The target was an HTH hxlR-type domain-containing protein from Candidatus Kaiserbacteria: MPRKLPKVCTDCPMSTATKLVGDFWLLLILRALIATSPLRFTQLVELLPGISRRTLTLKLKLAEEEGLITRTEFLVHPPRVEYAITSYGKKLKPVLTAINTFANVPK

The starting design was a 65-residue minibinder: SLLEMFANMSQEEFFEFLRVLLDVLRREERKAEKKGGKEGERDAALFRMLRRMIEAMAEAQKAAN

The site was largely hydrophobic. The binder's first helix lay against target Phe24, Trp25 and Leu28, its second against target Pro94, Val95, Ile99 and Phe102, and its third against target Tyr88 and Leu92, where binder Glu39 and Asp43 formed salt bridges with target Lys91. None of these binders was made or assayed; all structures and outcomes were computed. Each design was built on the current lead, initially the starting design.

## Design 1: S10E/L18N

S10E/L18N was predicted to leave the binder less able to bind the target. Binder Ser10, in a loop, had no stable contact, while Leu18 in helix 2 grazed target Phe24. The variant could not be placed reliably, but a polar asparagine may have suited that aromatic neighbor poorly.

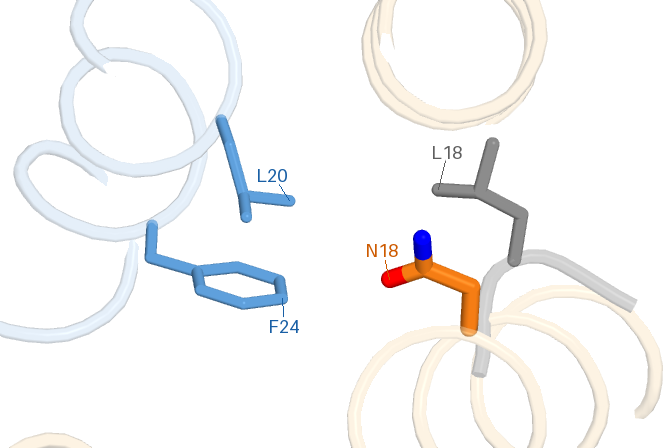
L18N beside target Leu20 and Phe24, with the old side chain gray, the new one orange and target residues blue. The close-ups each come from a single predicted structure, whose polar contacts are dashed; some don't hold up in repeat predictions, and the text doesn't count them.

## Design 2: F17V/L50A

F17V/L50A was modelled as a much weaker binder than the current lead. Binder Phe17 in helix 2 had rested against target Phe24, Ile99 and Phe102, and Leu50 in helix 3 against target Leu92. No dependable complex emerged, perhaps because shortening both side chains left two hydrophobic patches underfilled.

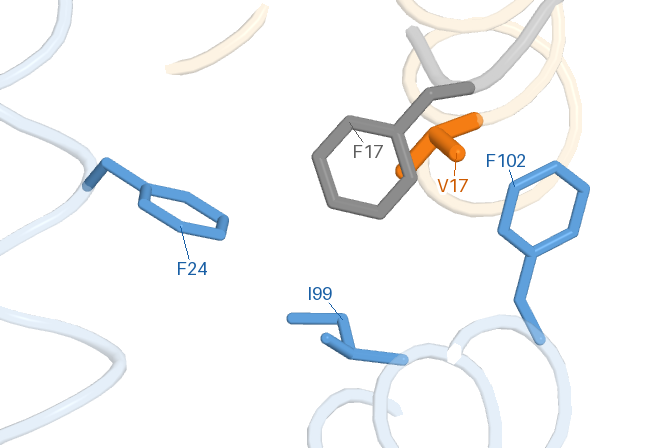
F17V with target Phe24, Ile99 and Phe102.

## Design 3: L2Y/F17W

Relative to the current lead, L2Y/F17W was predicted to disfavor complex formation. Binder Leu2 in helix 1 had sat among target Leu28, Arg31, Ile99 and Ala103, sharing Ile99 with binder Phe17. Two bulkier aromatic groups may have crowded this region, although their placement remained uncertain.

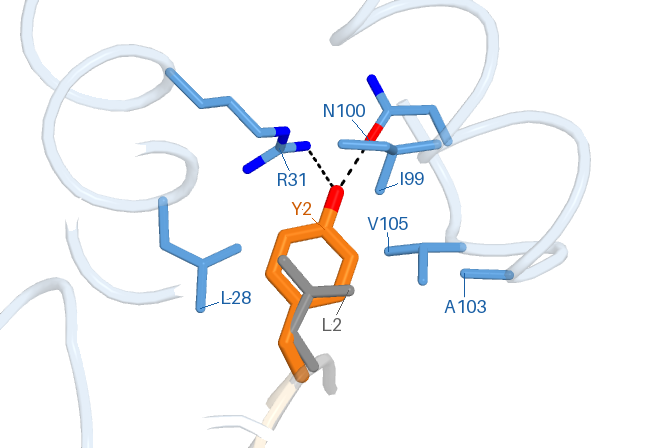
L2Y among target Leu28, Arg31, Ile99 and Ala103.

## Design 4: Q11Y/E28L

For Q11Y/E28L, computed affinity fell sharply. Within binder helix 2, Gln11 had made no lasting contact and Glu28 had leaned on target Pro94. The variant had no trustworthy binding arrangement, and the earlier contacts did not explain so large a loss.

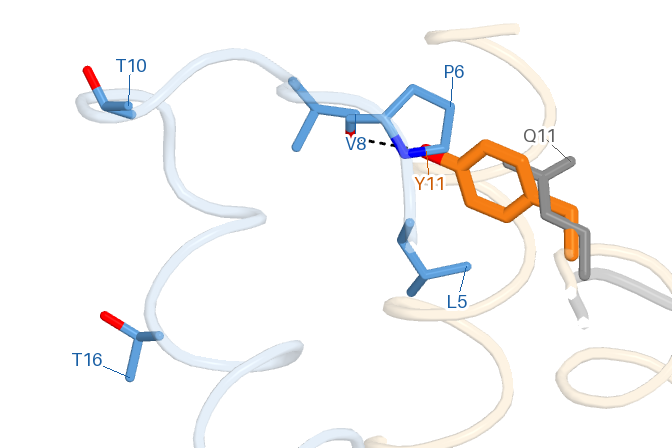
Q11Y with target Leu5, Pro6, Val8, Thr10 and Thr16.

## Design 5: K35F/I54E

Against K35F/I54E, the current lead was expected to remain by far the better binder. Replacing binder Lys35 in helix 2 removed a like charge near target Lys91, while Ile54 in helix 3 had no regular target partner. The complex was poorly defined. A charge at position 54 may have disturbed the binder's own hydrophobic packing.

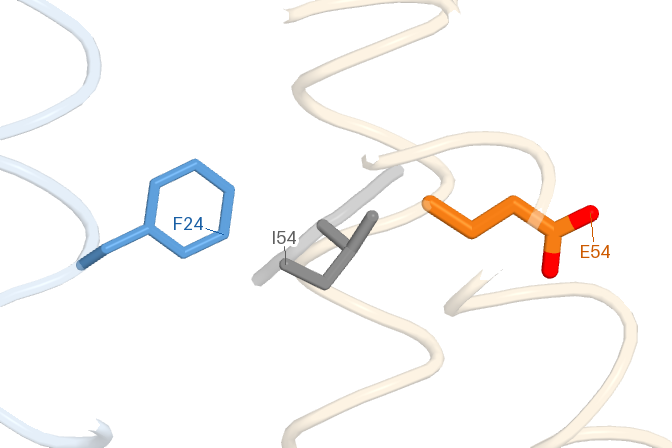
I54E near target Phe24, with the variant superimposed on the earlier design's pose.

## Design 6: L3M/F17L

L3M/F17L was predicted to leave the binder far better able to bind, and became the current lead. In helix 1, binder Met3 kept the leucine's contacts with target Trp25 and Pro49 and also reached Leu28. Binder Leu17 retained target Phe24 and Phe102 but gave up Ile99. A flexible methionine and a smaller hydrophobic residue at 17 may have let the helices settle more comfortably, though neither change could be credited alone.

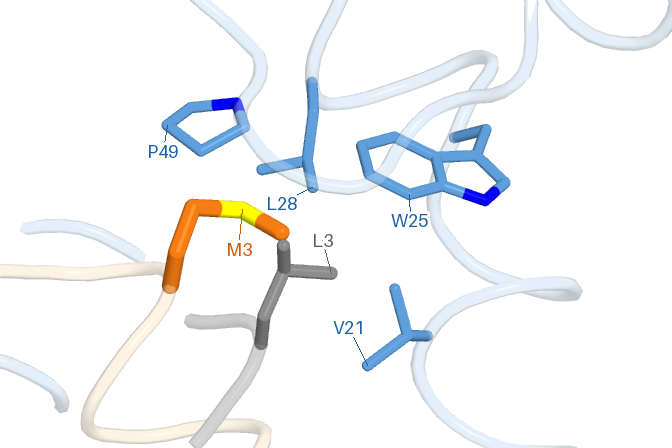
L3M with target Val21, Trp25, Leu28 and Pro49.

## Design 7: F47H/A56R

As a variant of the new lead, F47H/A56R was a weaker predicted binder. In helix 3, binder Phe47 had covered target Lys91 and Leu92, whereas His47 hydrogen-bonded to the Lys91 backbone. Binder position 56 had no steady partner before or after. The polar bond may have been poor compensation for lost nonpolar packing.

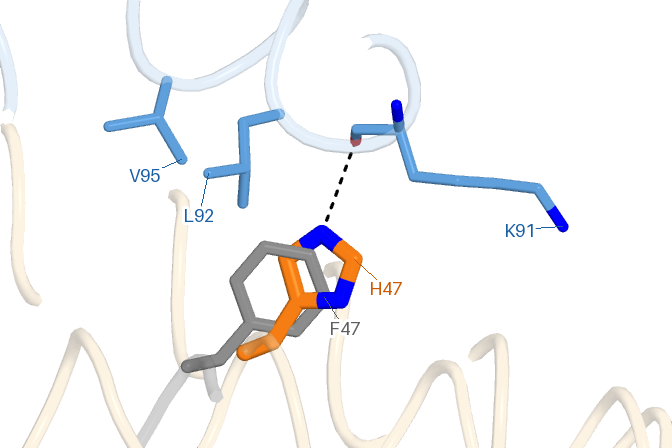
F47H beside target Lys91, Leu92 and Val95.

## Design 8: F6M/F47Q

In the modelling, F6M/F47Q strongly disfavored complex formation. Binder Phe6 in helix 1 had contacted target Val21, Phe24 and Leu28, and binder Phe47 target Lys91 and Leu92. No reliable pose was found. Removing both rings, one for a polar amide, plausibly loosened separate parts of the interface at once.

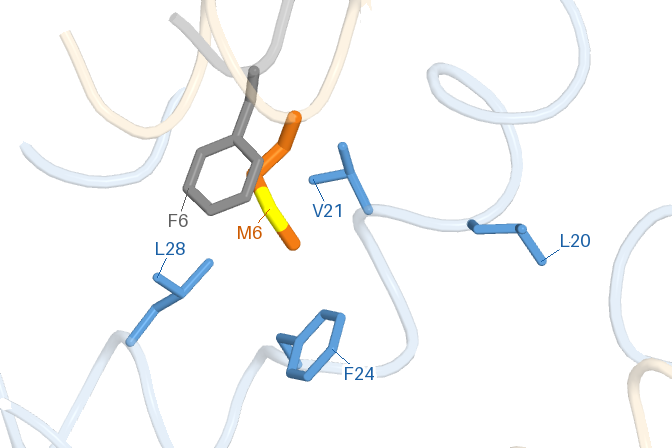
F6M with target Leu20, Val21, Phe24 and Leu28.

## Design 9: L17F/A56R

For L17F/A56R, predicted affinity dropped far below that of the current lead. The restored binder Phe17 regained target Ile99, while binder Arg56 found no stable partner. Elsewhere, binder Phe47 traded target Lys91 for Val95 and binder Ile54 gained target Phe24, but binder Phe6 and Val24 lost target Leu28 and Pro94, respectively. This rearrangement suggested that leucine fitted position 17 better, although A56R may have contributed.

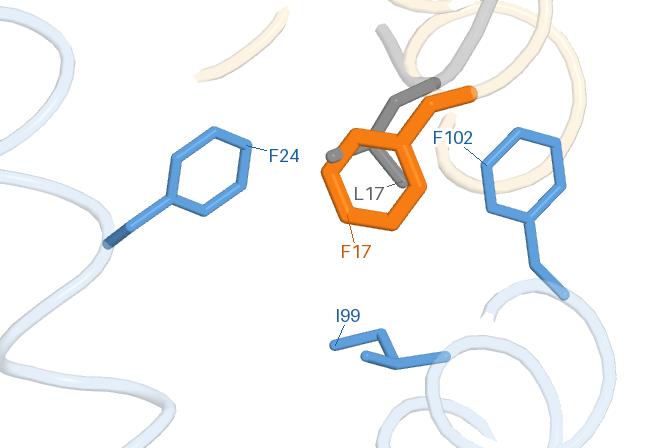
L17F among target Phe24, Ile99 and Phe102.

## Design 10: A7M/F47I

A7M/F47I was expected to be greatly outperformed by the current lead. Binder Ala7 in helix 1 had only brushed target Ala17, and the variant's placement was unresolved. A branched isoleucine may have failed to reproduce the broad contact of binder Phe47 with target Lys91 and Leu92, or the methionine may have lacked room.

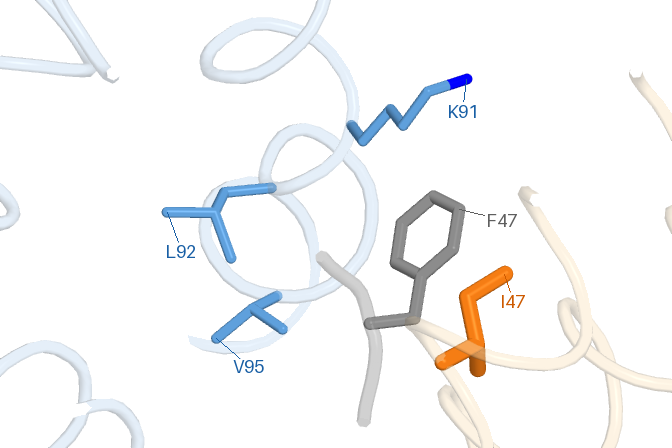
F47I beside target Lys91, Leu92 and Val95.

## Design 11: F6S/M53P

F6S/M53P was predicted to make the binder less able to bind. Binder Ser6 lost the phenylalanine's packing against target Val21, Phe24 and Leu28. In helix 3, Pro53 grazed target Thr16, where methionine had made no steady contact. The binder shifted, picking up contacts with target Leu20, Val95 and Ala98. These apparently did not offset the lost hydrophobic bulk and proline's tendency to disrupt helices.

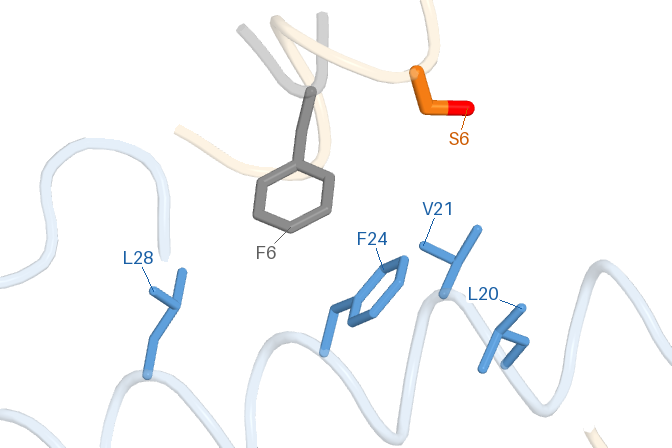
F6S with target Leu20, Val21, Phe24 and Leu28.

## Design 12: M5K/L50I

M5K/L50I was modelled as a stronger binder and was carried forward as the current lead. In helix 1, binder Lys5 kept the methionine's contact with target Ala103 but lost Phe102. Binder Ile50 kept target Leu92 but lost Leu27. These contacts did not account for the gain, although lysine might suit a partly exposed edge of the interface.

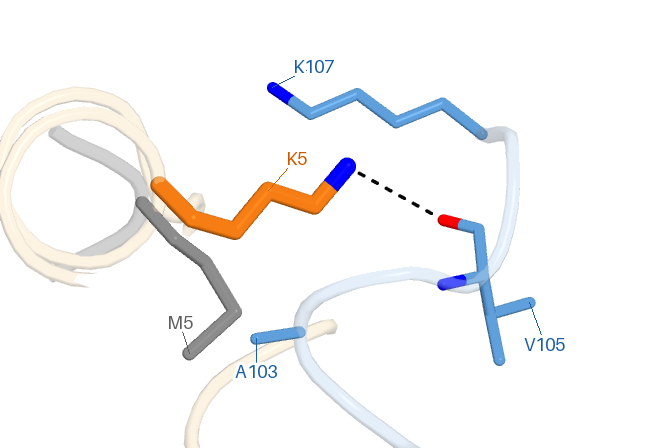
M5K near target Ala103, Val105 and Lys107, with the old binder superimposed on the new pose.

## Design 13: L2M/F6I

L2M/F6I was predicted to favor complex formation and replaced the current lead. Binder Leu2 had touched target Arg31 and Ile99; methionine instead lay against Leu28, Ile99, Asn100 and Ala103. Binder Ile6 kept target Phe24 while relinquishing Leu28 and Ile99, so the methionine may have used space vacated by the ring. Binder Ser1 and Met3 also gained target Pro49 and Phe24, respectively, and binder Lys5 exchanged packing against target Ala103 for a hydrogen bond to Asn104.

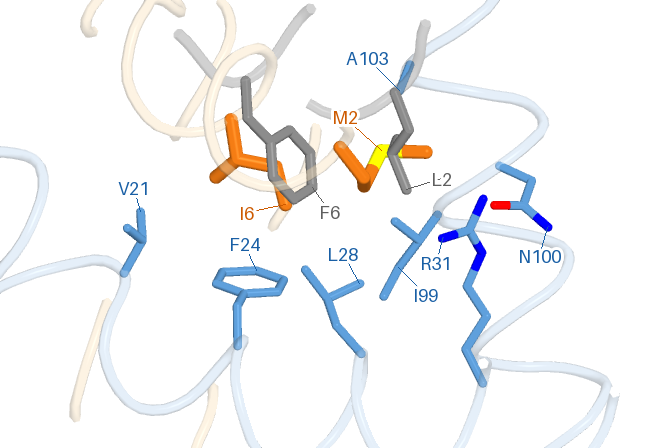
L2M/F6I with target Phe24, Leu28, Ile99, Asn100 and Ala103, the old binder superimposed on the new pose.

## Design 14: E28I/M53L

For E28I/M53L, computed affinity fell steeply. In the current lead, binder Glu28 met target Pro94, and binder Met53 now lay against target Asp23 and Leu26. The variant could not be positioned with confidence. Leucine may have lacked methionine's reach, and, as in design 4, a hydrophobic replacement for Glu28 accompanied a large loss.

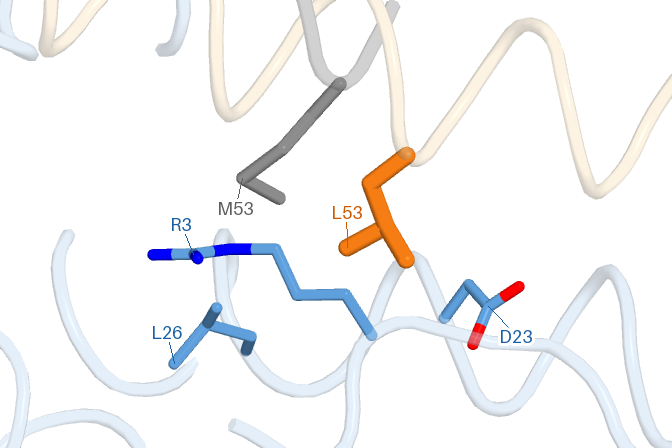
M53L with target Arg3, Asp23 and Leu26.

## Design 15: E13Y/M53H

Compared with E13Y/M53H, the current lead was expected to bind much better. In helix 2, binder Glu13 had skimmed target Phe102, whereas tyrosine rested on target Lys107. Binder His53 lost target Leu26 and scarcely reached Asp23. The pose moved, and binder Leu21 lost target Ala98. Either the tyrosine's new contact or the loss of a flexible nonpolar chain at 53 could have unsettled the fit.

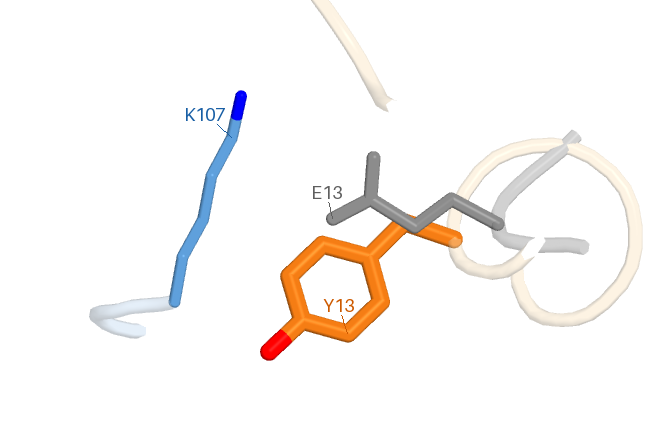
E13Y beside target Lys107.

## Design 16: E16L/L46F

E16L/L46F was predicted to leave the binder far less able to bind. Binder Leu16 in helix 2 met target Phe102, as glutamate had. In helix 3, binder Phe46 added target Lys91 to the leucine's partners Leu68, Tyr88 and Leu92. As the pose shifted, binder Phe14 gained target Leu20 and binder Phe47 lost target Leu92, suggesting that the new ring displaced its neighbor.

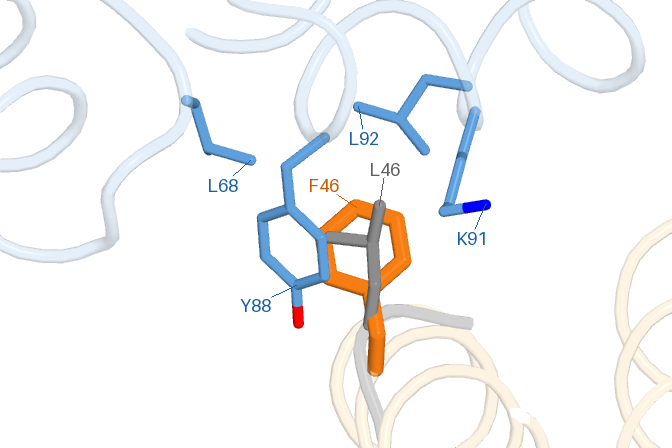
L46F among target Leu68, Tyr88, Lys91 and Leu92.

## Design 17: L17W/R42W

Relative to the current lead, L17W/R42W was computed to disfavor complex formation strongly. Binder Trp17 added target Ile99 to Phe24 and Phe102. In helix 3, binder Trp42 kept the arginine's backbone hydrogen bond to target Tyr88 but lost its packing there. The binder moved, separating its Glu16, Leu21 and Met49 from target Phe102, Phe24 and Glu66, respectively. Excess bulk at 17 was again a plausible cause.

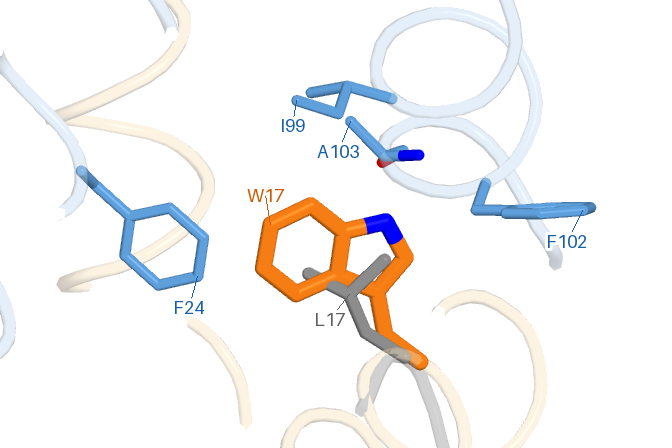
L17W with target Phe24, Ile99, Phe102 and Ala103, the old binder superimposed on the new pose.

## The resulting interface

The best design overall was design 13, which carried L2M/L3M/M5K/F6I/F17L/L50I and was predicted to bind far better than the start, through a confidently modelled interface: SMMEKIANMSQEEFFELLRVLLDVLRREERKAEKKGGKEGERDAALFRMIRRMIEAMAEAQKAAN

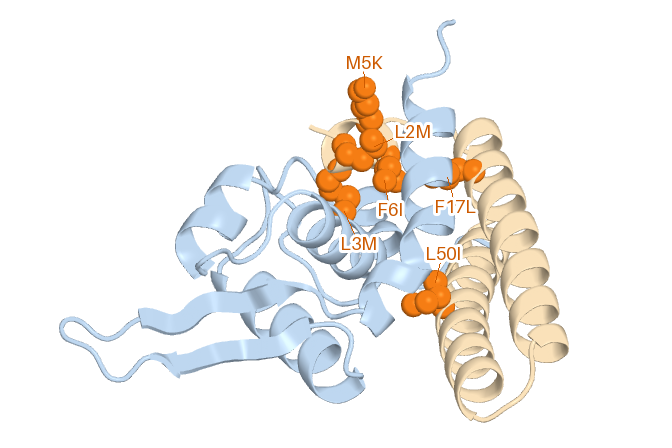
The final complex, with the target pale blue, the binder pale orange and side chains that differ from the start as orange spheres.

The predictions favored flexible or medium-sized nonpolar side chains around target Phe24, Leu28, Ile99 and Phe102: methionine at binder positions 2 and 3, isoleucine at 6 and leucine at 17, with binder Lys5 hydrogen-bonding to target Asn104. Around target Tyr88, Lys91 and Leu92, they favored binder Leu46, Phe47 and Ile50, with Arg42 alongside. Binder Glu28 against target Pro94 and binder Met53 against target Asp23 and Leu26 were best retained. Binder Leu21, Val24 and Leu25 and the salt bridges from Glu39 and Asp43 also formed part of the interface, but were never varied.

Because changes came in pairs, each positional preference remained an inference. With that reservation, the predictions argued against aromatic bulk at binder positions 2, 17 and 46, against small or polar replacements in the hydrophobic patches, and against proline in helix 3. Larger side chains often reached more of the target while their neighbors lost contact, so the favored residue appeared to be one that filled its place without displacing the rest.